A Helical Minibinder for an Anti-Sigma Factor Antagonist

The target was an anti-sigma factor antagonist from Actinomycetes, or possibly one domain of it. Its binding site spanned helices and adjoining loops, forming a largely nonpolar surface bordered by charged side chains. All structures and binding effects described here were inferred by computation, not observed in experiments.

Target sequence: MKQLQQRTTYVQSIPVVSLSGEIDMMSSAPVTSNLAALLDRKPPALVVDLREVRFFGSGGIRTLVETQNTADELGVRFGVVSDSRIVLRPLQMTAVDQLLLIFGSVDNAVTALANTR

Starting binder, 66 residues: PSREERVRAVIREFFEVLDAYYREYDVDEIERAPGGVADRGFRELAKTEYARRLRELVAEIRRITA

Predicted structure:
Amino acid sequence: MKQLQQRTTYVQSIPVVSLSGEIDMMSSAPVTSNLAALLDRKPPALVVDLREVRFFGSGGIRTLVETQNTADELGVRFGVVSDSRIVLRPLQMTAVDQLLLIFGSVDNAVTALANTR
Amino acid sequence: PSREERVRAVIREFFEVLDAYYREYDVDEIERAPGGVADRGFRELAKTEYARRLRELVAEIRRITA
Repeated sequence: MKQLQQRTTYVQSIPVVSLSGEIDMMSSAPVTSNLAALLDRKPPALVVDLREVRFFGSGGIRTLVETQNTADELGVRFGVVSDSRIVLRPLQMTAVDQLLLIFGSVDNAVTALANTR
Repeated sequence: PSREERVRAVIREFFEVLDAYYREYDVDEIERAPGGVADRGFRELAKTEYARRLRELVAEIRRITA
């Protein structure tokens, strides 16, 4: 199956949403909605893990920008996990990487976000 | 307008420019090509006026939220 899949787990009470497959304009809306619903619960932080994403287009960029802005408005820290060019290149081209906290692993993200004052 | 309202306005413009950029330059097609975001093609996209404008809008968001 090549459709986008979402899986939510919790690490130190921080929801971690792992995405796999292709994120485009059609598949990104359910992701944006799920992340917004999690943010509304005001968790300690929110992490999205993109390491299994095989295509990342403008829909993915929209989701990350919208989620970061909502997190800022609610006072929730938001982290993005990726180490692949498929995700990092579009973020760098649009400078969206400068708006985000990007980590190479879930463990690093959780460690950084859980220890914030 | 509030800080939050100013940020949302800049984000709206960012999305308008982003949509035009992806549509006019077929950025999704370049990203899906064999080899993905080939370095040469991607570097040329980064020189476009759209890419420059997107970077300016990100810088503005950062200034408002600093």

Helix 1 of the binder laid Ile11, Phe15, Leu18 and Tyr22 along the target segment from Gly57 to Asn69. Helix 2 met target Phe55, helix 3 covered target Arg89, Pro90 and Met93, and helix 4 reached the target stretch from Thr94 to Leu99. Each candidate was made from the best design so far, called the incumbent, and compared with it. Replacements always refer to the binder.

The first candidate combined Glu4→Pro with Arg32→Lys and ranked about level with the starting design. Proline removed a negative charge from beside target Glu73 and scarcely reached that residue. Arg32, in helix 2, had formed a salt bridge with target Glu22 and rested against target Phe55, whereas lysine found no lasting partner, and the binder shifted. Relief of repulsion may have offset the lost bridge, or neither mattered much. The starting design stayed.

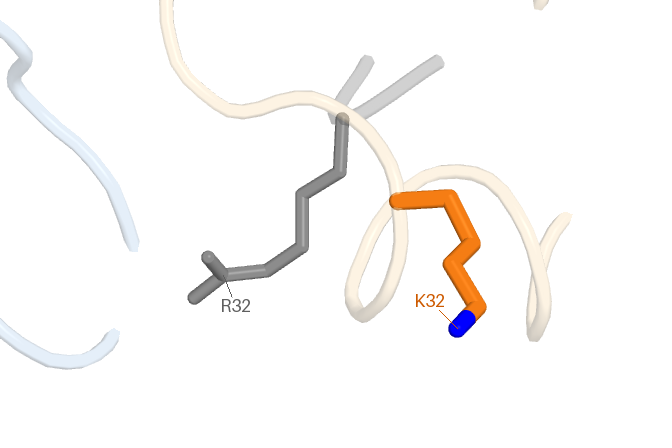
Arg32→Lys, with the old binder laid onto the new pose, the old side chain gray and the new one orange; target residues, otherwise blue, are too distant to be drawn. Only one of the repeated predictions is pictured each time, with dashes for its possible hydrogen bonds; only those that persist from model to model count as bonds in the text.

Glu4→Tyr with Phe15→Val ranked worse. Tyrosine lay against target Asp72 and Glu73. In the middle of helix 1, the phenylalanine ring had spanned target Arg62, Val65 and Glu66, but the short, branched valine reached only the first of these. Lost coverage was a plausible cause, although the two replacements were not tested apart.

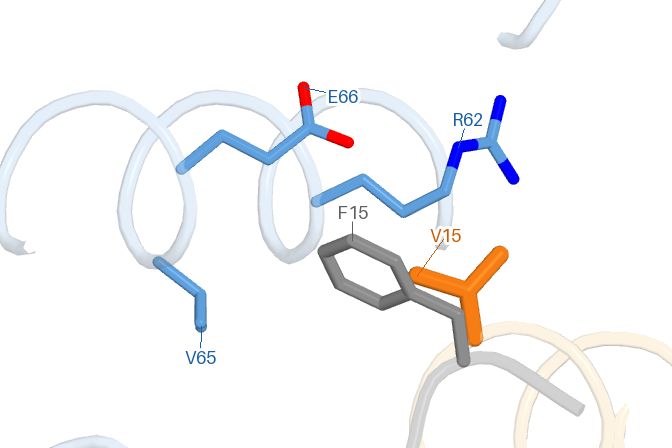
Phe15→Val with target Arg62, Val65 and Glu66.

Leu18→Ile made no appreciable difference to the ranking and was not kept. Leucine had rested on target Ser58 and Ile61, while its isomer, which branches nearer the backbone, only grazed the serine. Binder Phe15 picked up target Ile61 and let go of target Glu66, perhaps compensating for the gap.

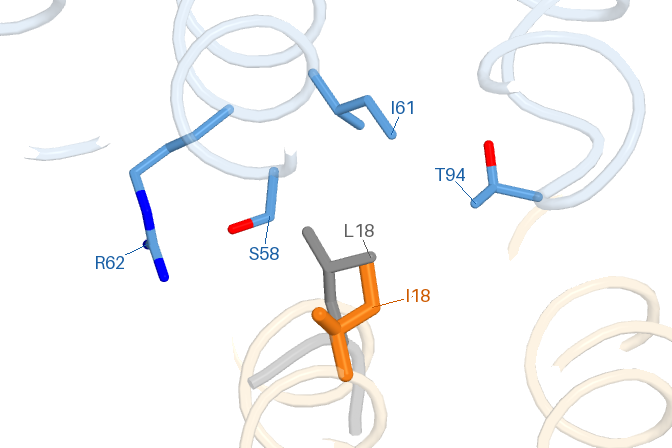
Leu18→Ile with target Ser58, Ile61, Arg62 and Thr94.

The candidate carrying Phe15→Gln and Leu45→Phe was inferior by the score. Glutamine hydrogen-bonded to target Arg62 and still touched target Glu66, but neither it nor binder Ile11 now covered target Val65. In helix 3, the new phenylalanine met target Thr94 where leucine had met target Met93. Giving up nonpolar contact at either site could have outweighed the new hydrogen bond.

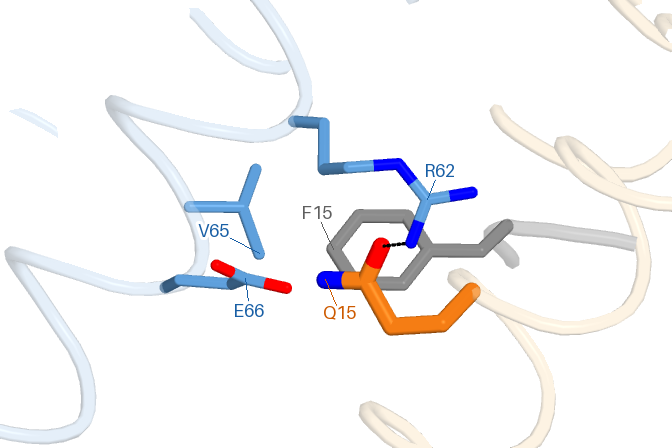
Phe15→Gln with target Arg62, Val65 and Glu66.

Asp39→Tyr ranked about the same as the incumbent, which remained in place. The aspartate in helix 3 had formed salt bridges with target Arg85 and Arg89, and tyrosine simply leaned on the latter. Charge pairs at the edge of an interface compete with water, which may explain why these could be surrendered so cheaply.

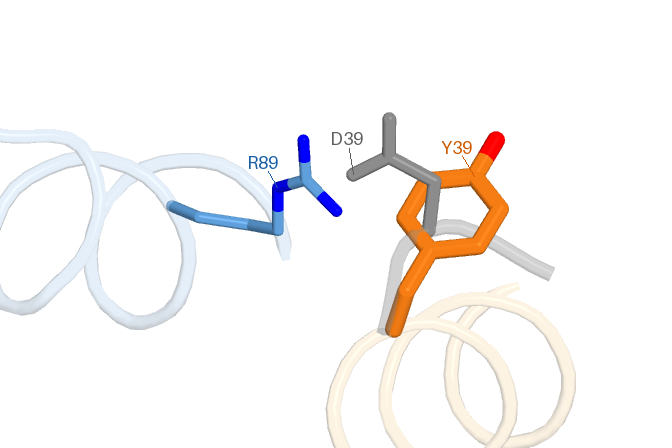
Asp39→Tyr with target Arg89, the old binder laid onto the new pose.

Arg32→Ala together with Leu54→Asp was expected to give a far weaker binder. The complex could not be modelled reliably, so no new contacts could be assigned. Alanine was too short to replace arginine at target Glu22 and Phe55, and aspartate put a charge in helix 4 where leucine had touched target Thr94. Burying that charge might have disturbed the interface or the binder's own fold, but the effects could not be separated.

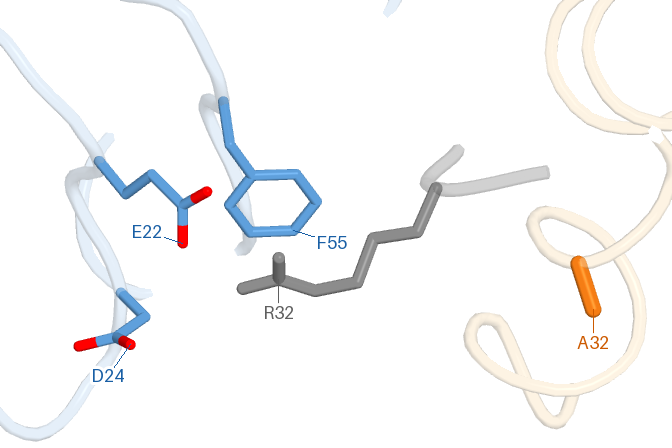
Arg32→Ala with target Glu22, Asp24 and Phe55, the variant laid onto the earlier design's pose.

Glu31→Asn ranked better and became the incumbent. The glutamate in helix 2 had merely lain against target Phe55. Asparagine hydrogen-bonded to the backbone of target Phe56 and Ile86, made a further hydrogen bond to target Arg89, and fitted against target Ile86 and Pro90. An amide can both donate and accept hydrogen bonds, whereas a carboxylate only accepts, so the short neutral side chain probably suited these backbone groups better.

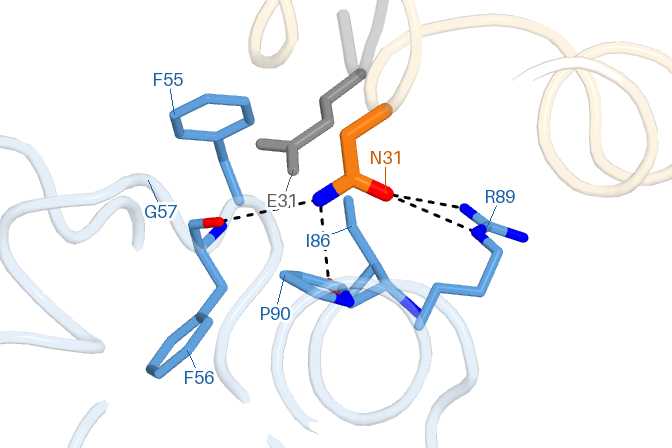
Glu31→Asn with target Phe55, Phe56, Gly57, Ile86, Arg89 and Pro90.

Adding Glu4→Pro and Tyr21→Phe gave a candidate superior by the score, and both were carried forward with Asn31. Proline again removed the like charge near target Glu73, at the start of helix 1, where its ring is usually tolerated. Phenylalanine kept the contact with target Met93 while shedding a hydroxyl, plausibly a better match for that nonpolar side chain. Binder Arg55 also gained a hydrogen bond to the backbone of target Met93 and contact with target Thr94. Neither replacement was tested alone, so the credit belonged to the pair.

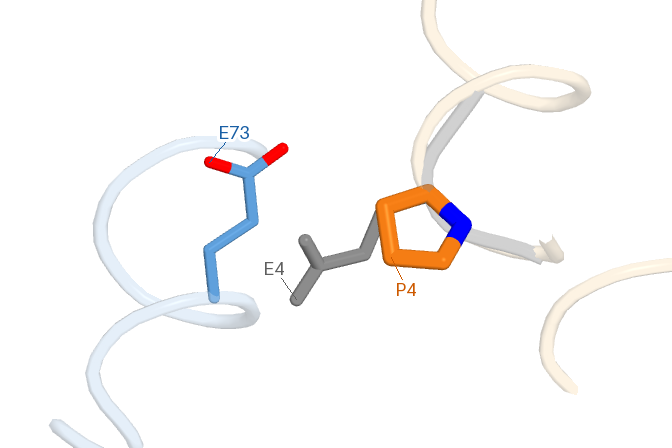
Glu4→Pro with target Glu73.

Asp28→Leu with Ala51→Arg ranked far worse than this new incumbent. The aspartate in helix 2 had touched target Phe55, but leucine made no consistent contact. In helix 4, arginine pressed against target Met93, which alanine had hardly reached. The binder shifted, and helix 1 lost contacts, including that of Leu18 with target Ser58. The bulkier arginine may have displaced it, or the change in helix 2 may have loosened it.

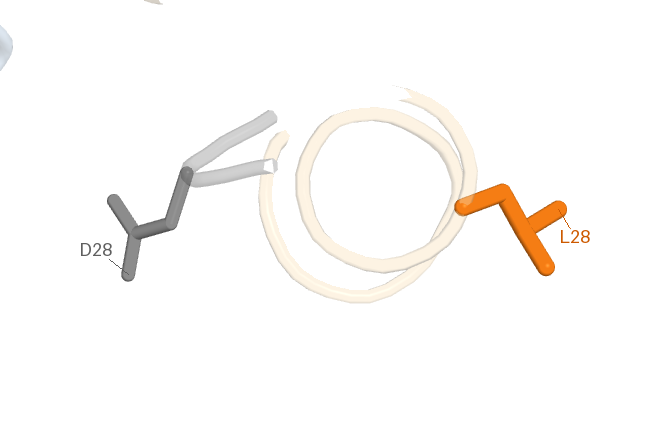
Asp28→Leu, the old binder laid onto the new pose, with no target residue near enough to be drawn.

Asp39→Ser was about equal by the score and was not adopted. Serine only brushed target Arg85 and Arg89, giving up the salt bridges. Together with the earlier tyrosine, it suggested that the binder had little need of a negative charge here.

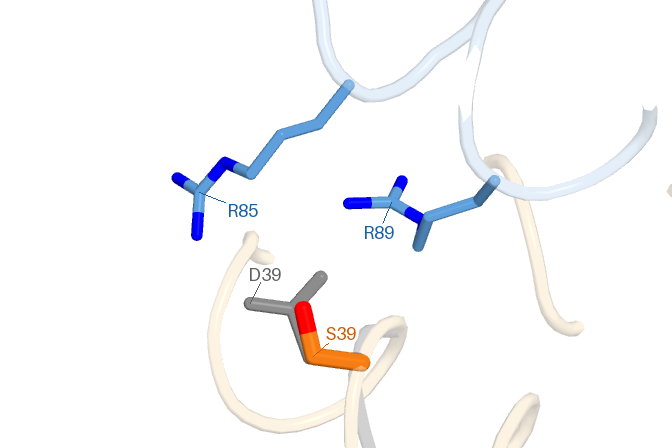
Asp39→Ser with target Arg85 and Arg89.

A candidate with Tyr22→Met and Asn31→Trp was expected to be a weaker binder. Methionine kept the tyrosine's contact with target Ser58 but not with target Ile61. Tryptophan spread across target Gly57, Ile61, Pro90 and Met93, yet made none of the asparagine's hydrogen bonds. Binder Asp28 gained hydrogen bonds to target Ser58, but the new interactions apparently did not repay what the pair had removed.

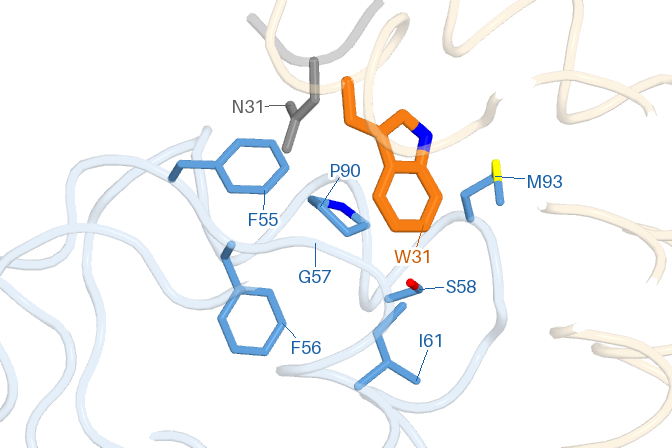
Asn31→Trp with target Phe55, Phe56, Gly57, Ser58, Ile61, Pro90 and Met93.

Asn31→Asp, made alone, ranked worse. Although nearly identical in shape, aspartate only skimmed target Phe55, Phe56 and Ile86, and the hydrogen bonds to the target's backbone and Arg89 disappeared. Both acidic residues had now ranked below asparagine, supporting the inference that the neutral amide mattered, and not simply the shorter length.

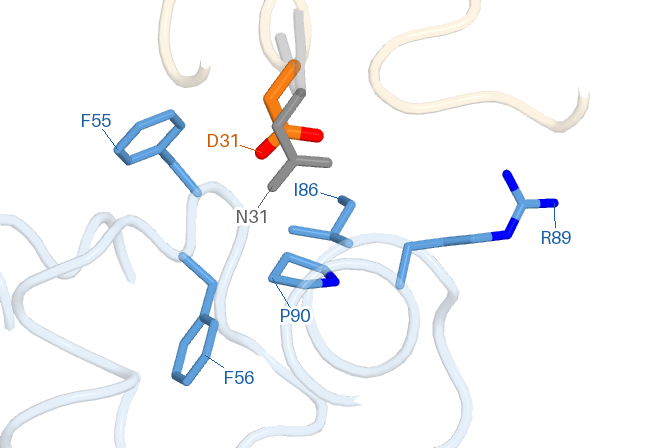
Asn31→Asp with target Phe55, Phe56, Ile86, Arg89 and Pro90.

Arg62→Lys, in the binder's helix 4, left the ranking essentially unchanged and was not retained. Arginine had hydrogen-bonded to target Gln98 and touched both it and target Leu99. Lysine kept only a simple contact with the glutamine, so the other interactions at this end of the helix seemed to contribute little.

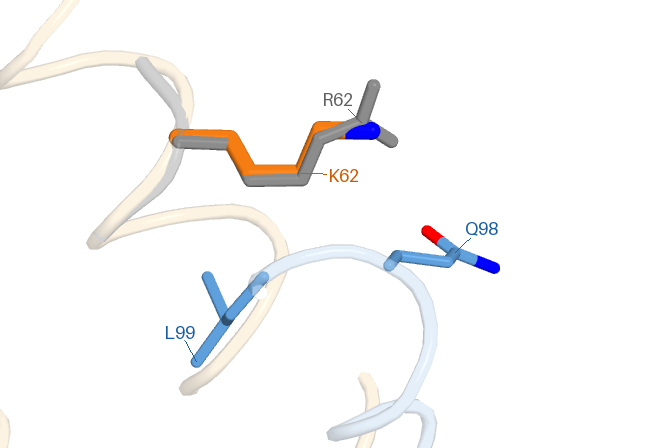
Binder Arg62→Lys with target Gln98 and Leu99.

Phe15→Leu ranked on a par with the incumbent, and phenylalanine stayed. Leucine touched target Arg62 and Glu66 but not target Val65, much as glutamine had. Losing that valine contact was therefore unlikely to explain the earlier setbacks by itself. A preference for a sizeable nonpolar side chain fitted all the variants, though the accompanying replacements could also have been responsible.

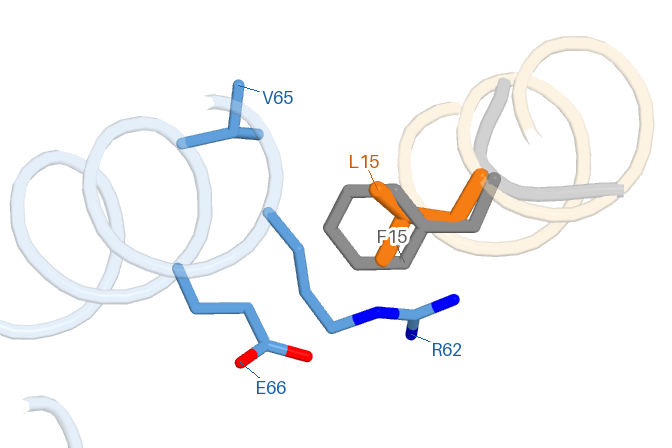
Phe15→Leu with target Arg62, Val65 and Glu66.

Arg32→Ile with Asp39→Phe was far inferior by the score. Isoleucine still touched target Phe55 but could not pair with target Glu22, while phenylalanine lost the aspartate's bridges and scarcely met target Arg85. Binder Asn31 also lost its hydrogen bonds to target Ile86 and Arg89. The bridges at each position had been lost before without a net penalty, so the damage may have come from losing them together or from unsettling Asn31.

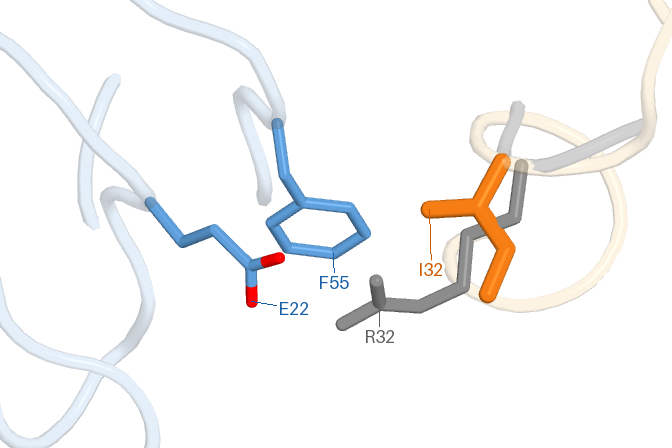
Arg32→Ile with target Glu22 and Phe55.

Ala38→Glu with Val58→Trp ranked far worse. Glutamate turned a simple contact with target Arg89 into a salt bridge. In helix 4, tryptophan kept the valine's contacts with target Ala95, Val96 and Leu99, reached target Val65 and hydrogen-bonded to the backbone of target Thr94. These gains did not explain the result, but losses elsewhere offered a clue: binder Asn31 no longer bonded to target Arg89, nor binder Arg55 to target Met93. Glutamate may have competed for the target arginine, or the large ring may have crowded the interface.

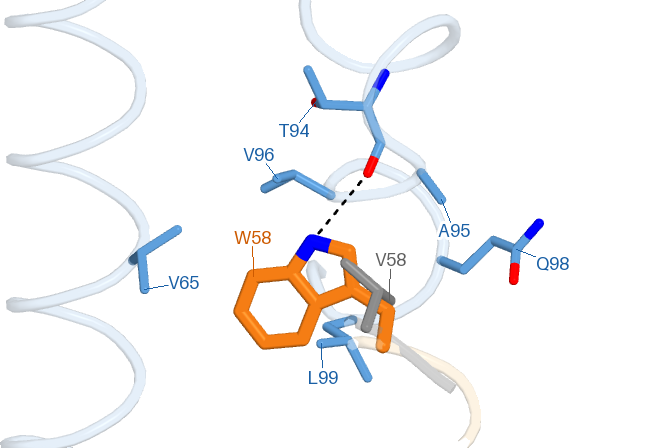
Val58→Trp with target Val65, Thr94, Ala95, Val96, Gln98 and Leu99.

The best design overall carried Glu4→Pro, Tyr21→Phe and Glu31→Asn. It ranked far better than the starting design, and its interface was predicted with confidence.

Final binder: PSRPERVRAVIREFFEVLDAFYREYDVDEINRAPGGVADRGFRELAKTEYARRLRELVAEIRRITA

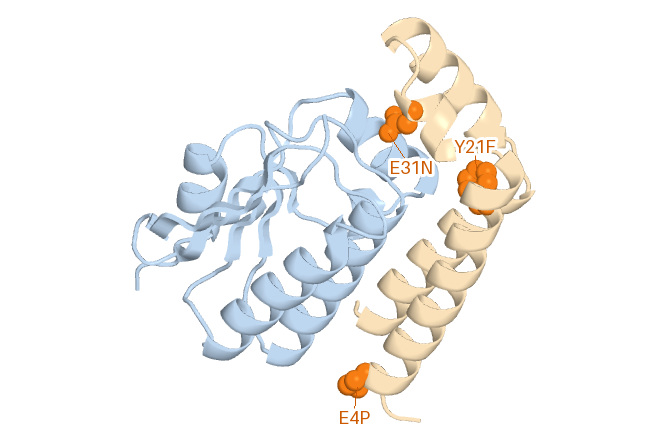
The whole final complex, with the target pale blue, the binder pale orange and the side chains that differ from the start as orange spheres.

Against this target, the predictions most clearly favored a small neutral amide at binder position 31, able to hydrogen-bond to the backbone of target Phe56 and Ile86 and to target Arg89. Around it they favored broad, mostly nonpolar coverage: binder Ile11, Phe14, Phe or Leu at 15, Leu18 and Tyr22 along the target helix bearing Ile61 and Val65; binder Phe21, Phe42 and Leu45 around target Met93; and binder Val58 and Ile61 against target Leu99. Binder Phe21 was favored jointly with an uncharged Pro4 near target Glu73, while binder positions 39 and 62 tolerated the single changes tried.

The predictions disfavored an acid at binder position 31. On the less certain evidence of paired replacements, they also argued against a small or polar residue at 15, bulk at 31, 51 or 58, a negative charge at 38 or 54, and nonpolar residues at both 32 and 39. Above all, they favored preserving the hydrogen bonds of binder Asn31 over adding contacts at their expense.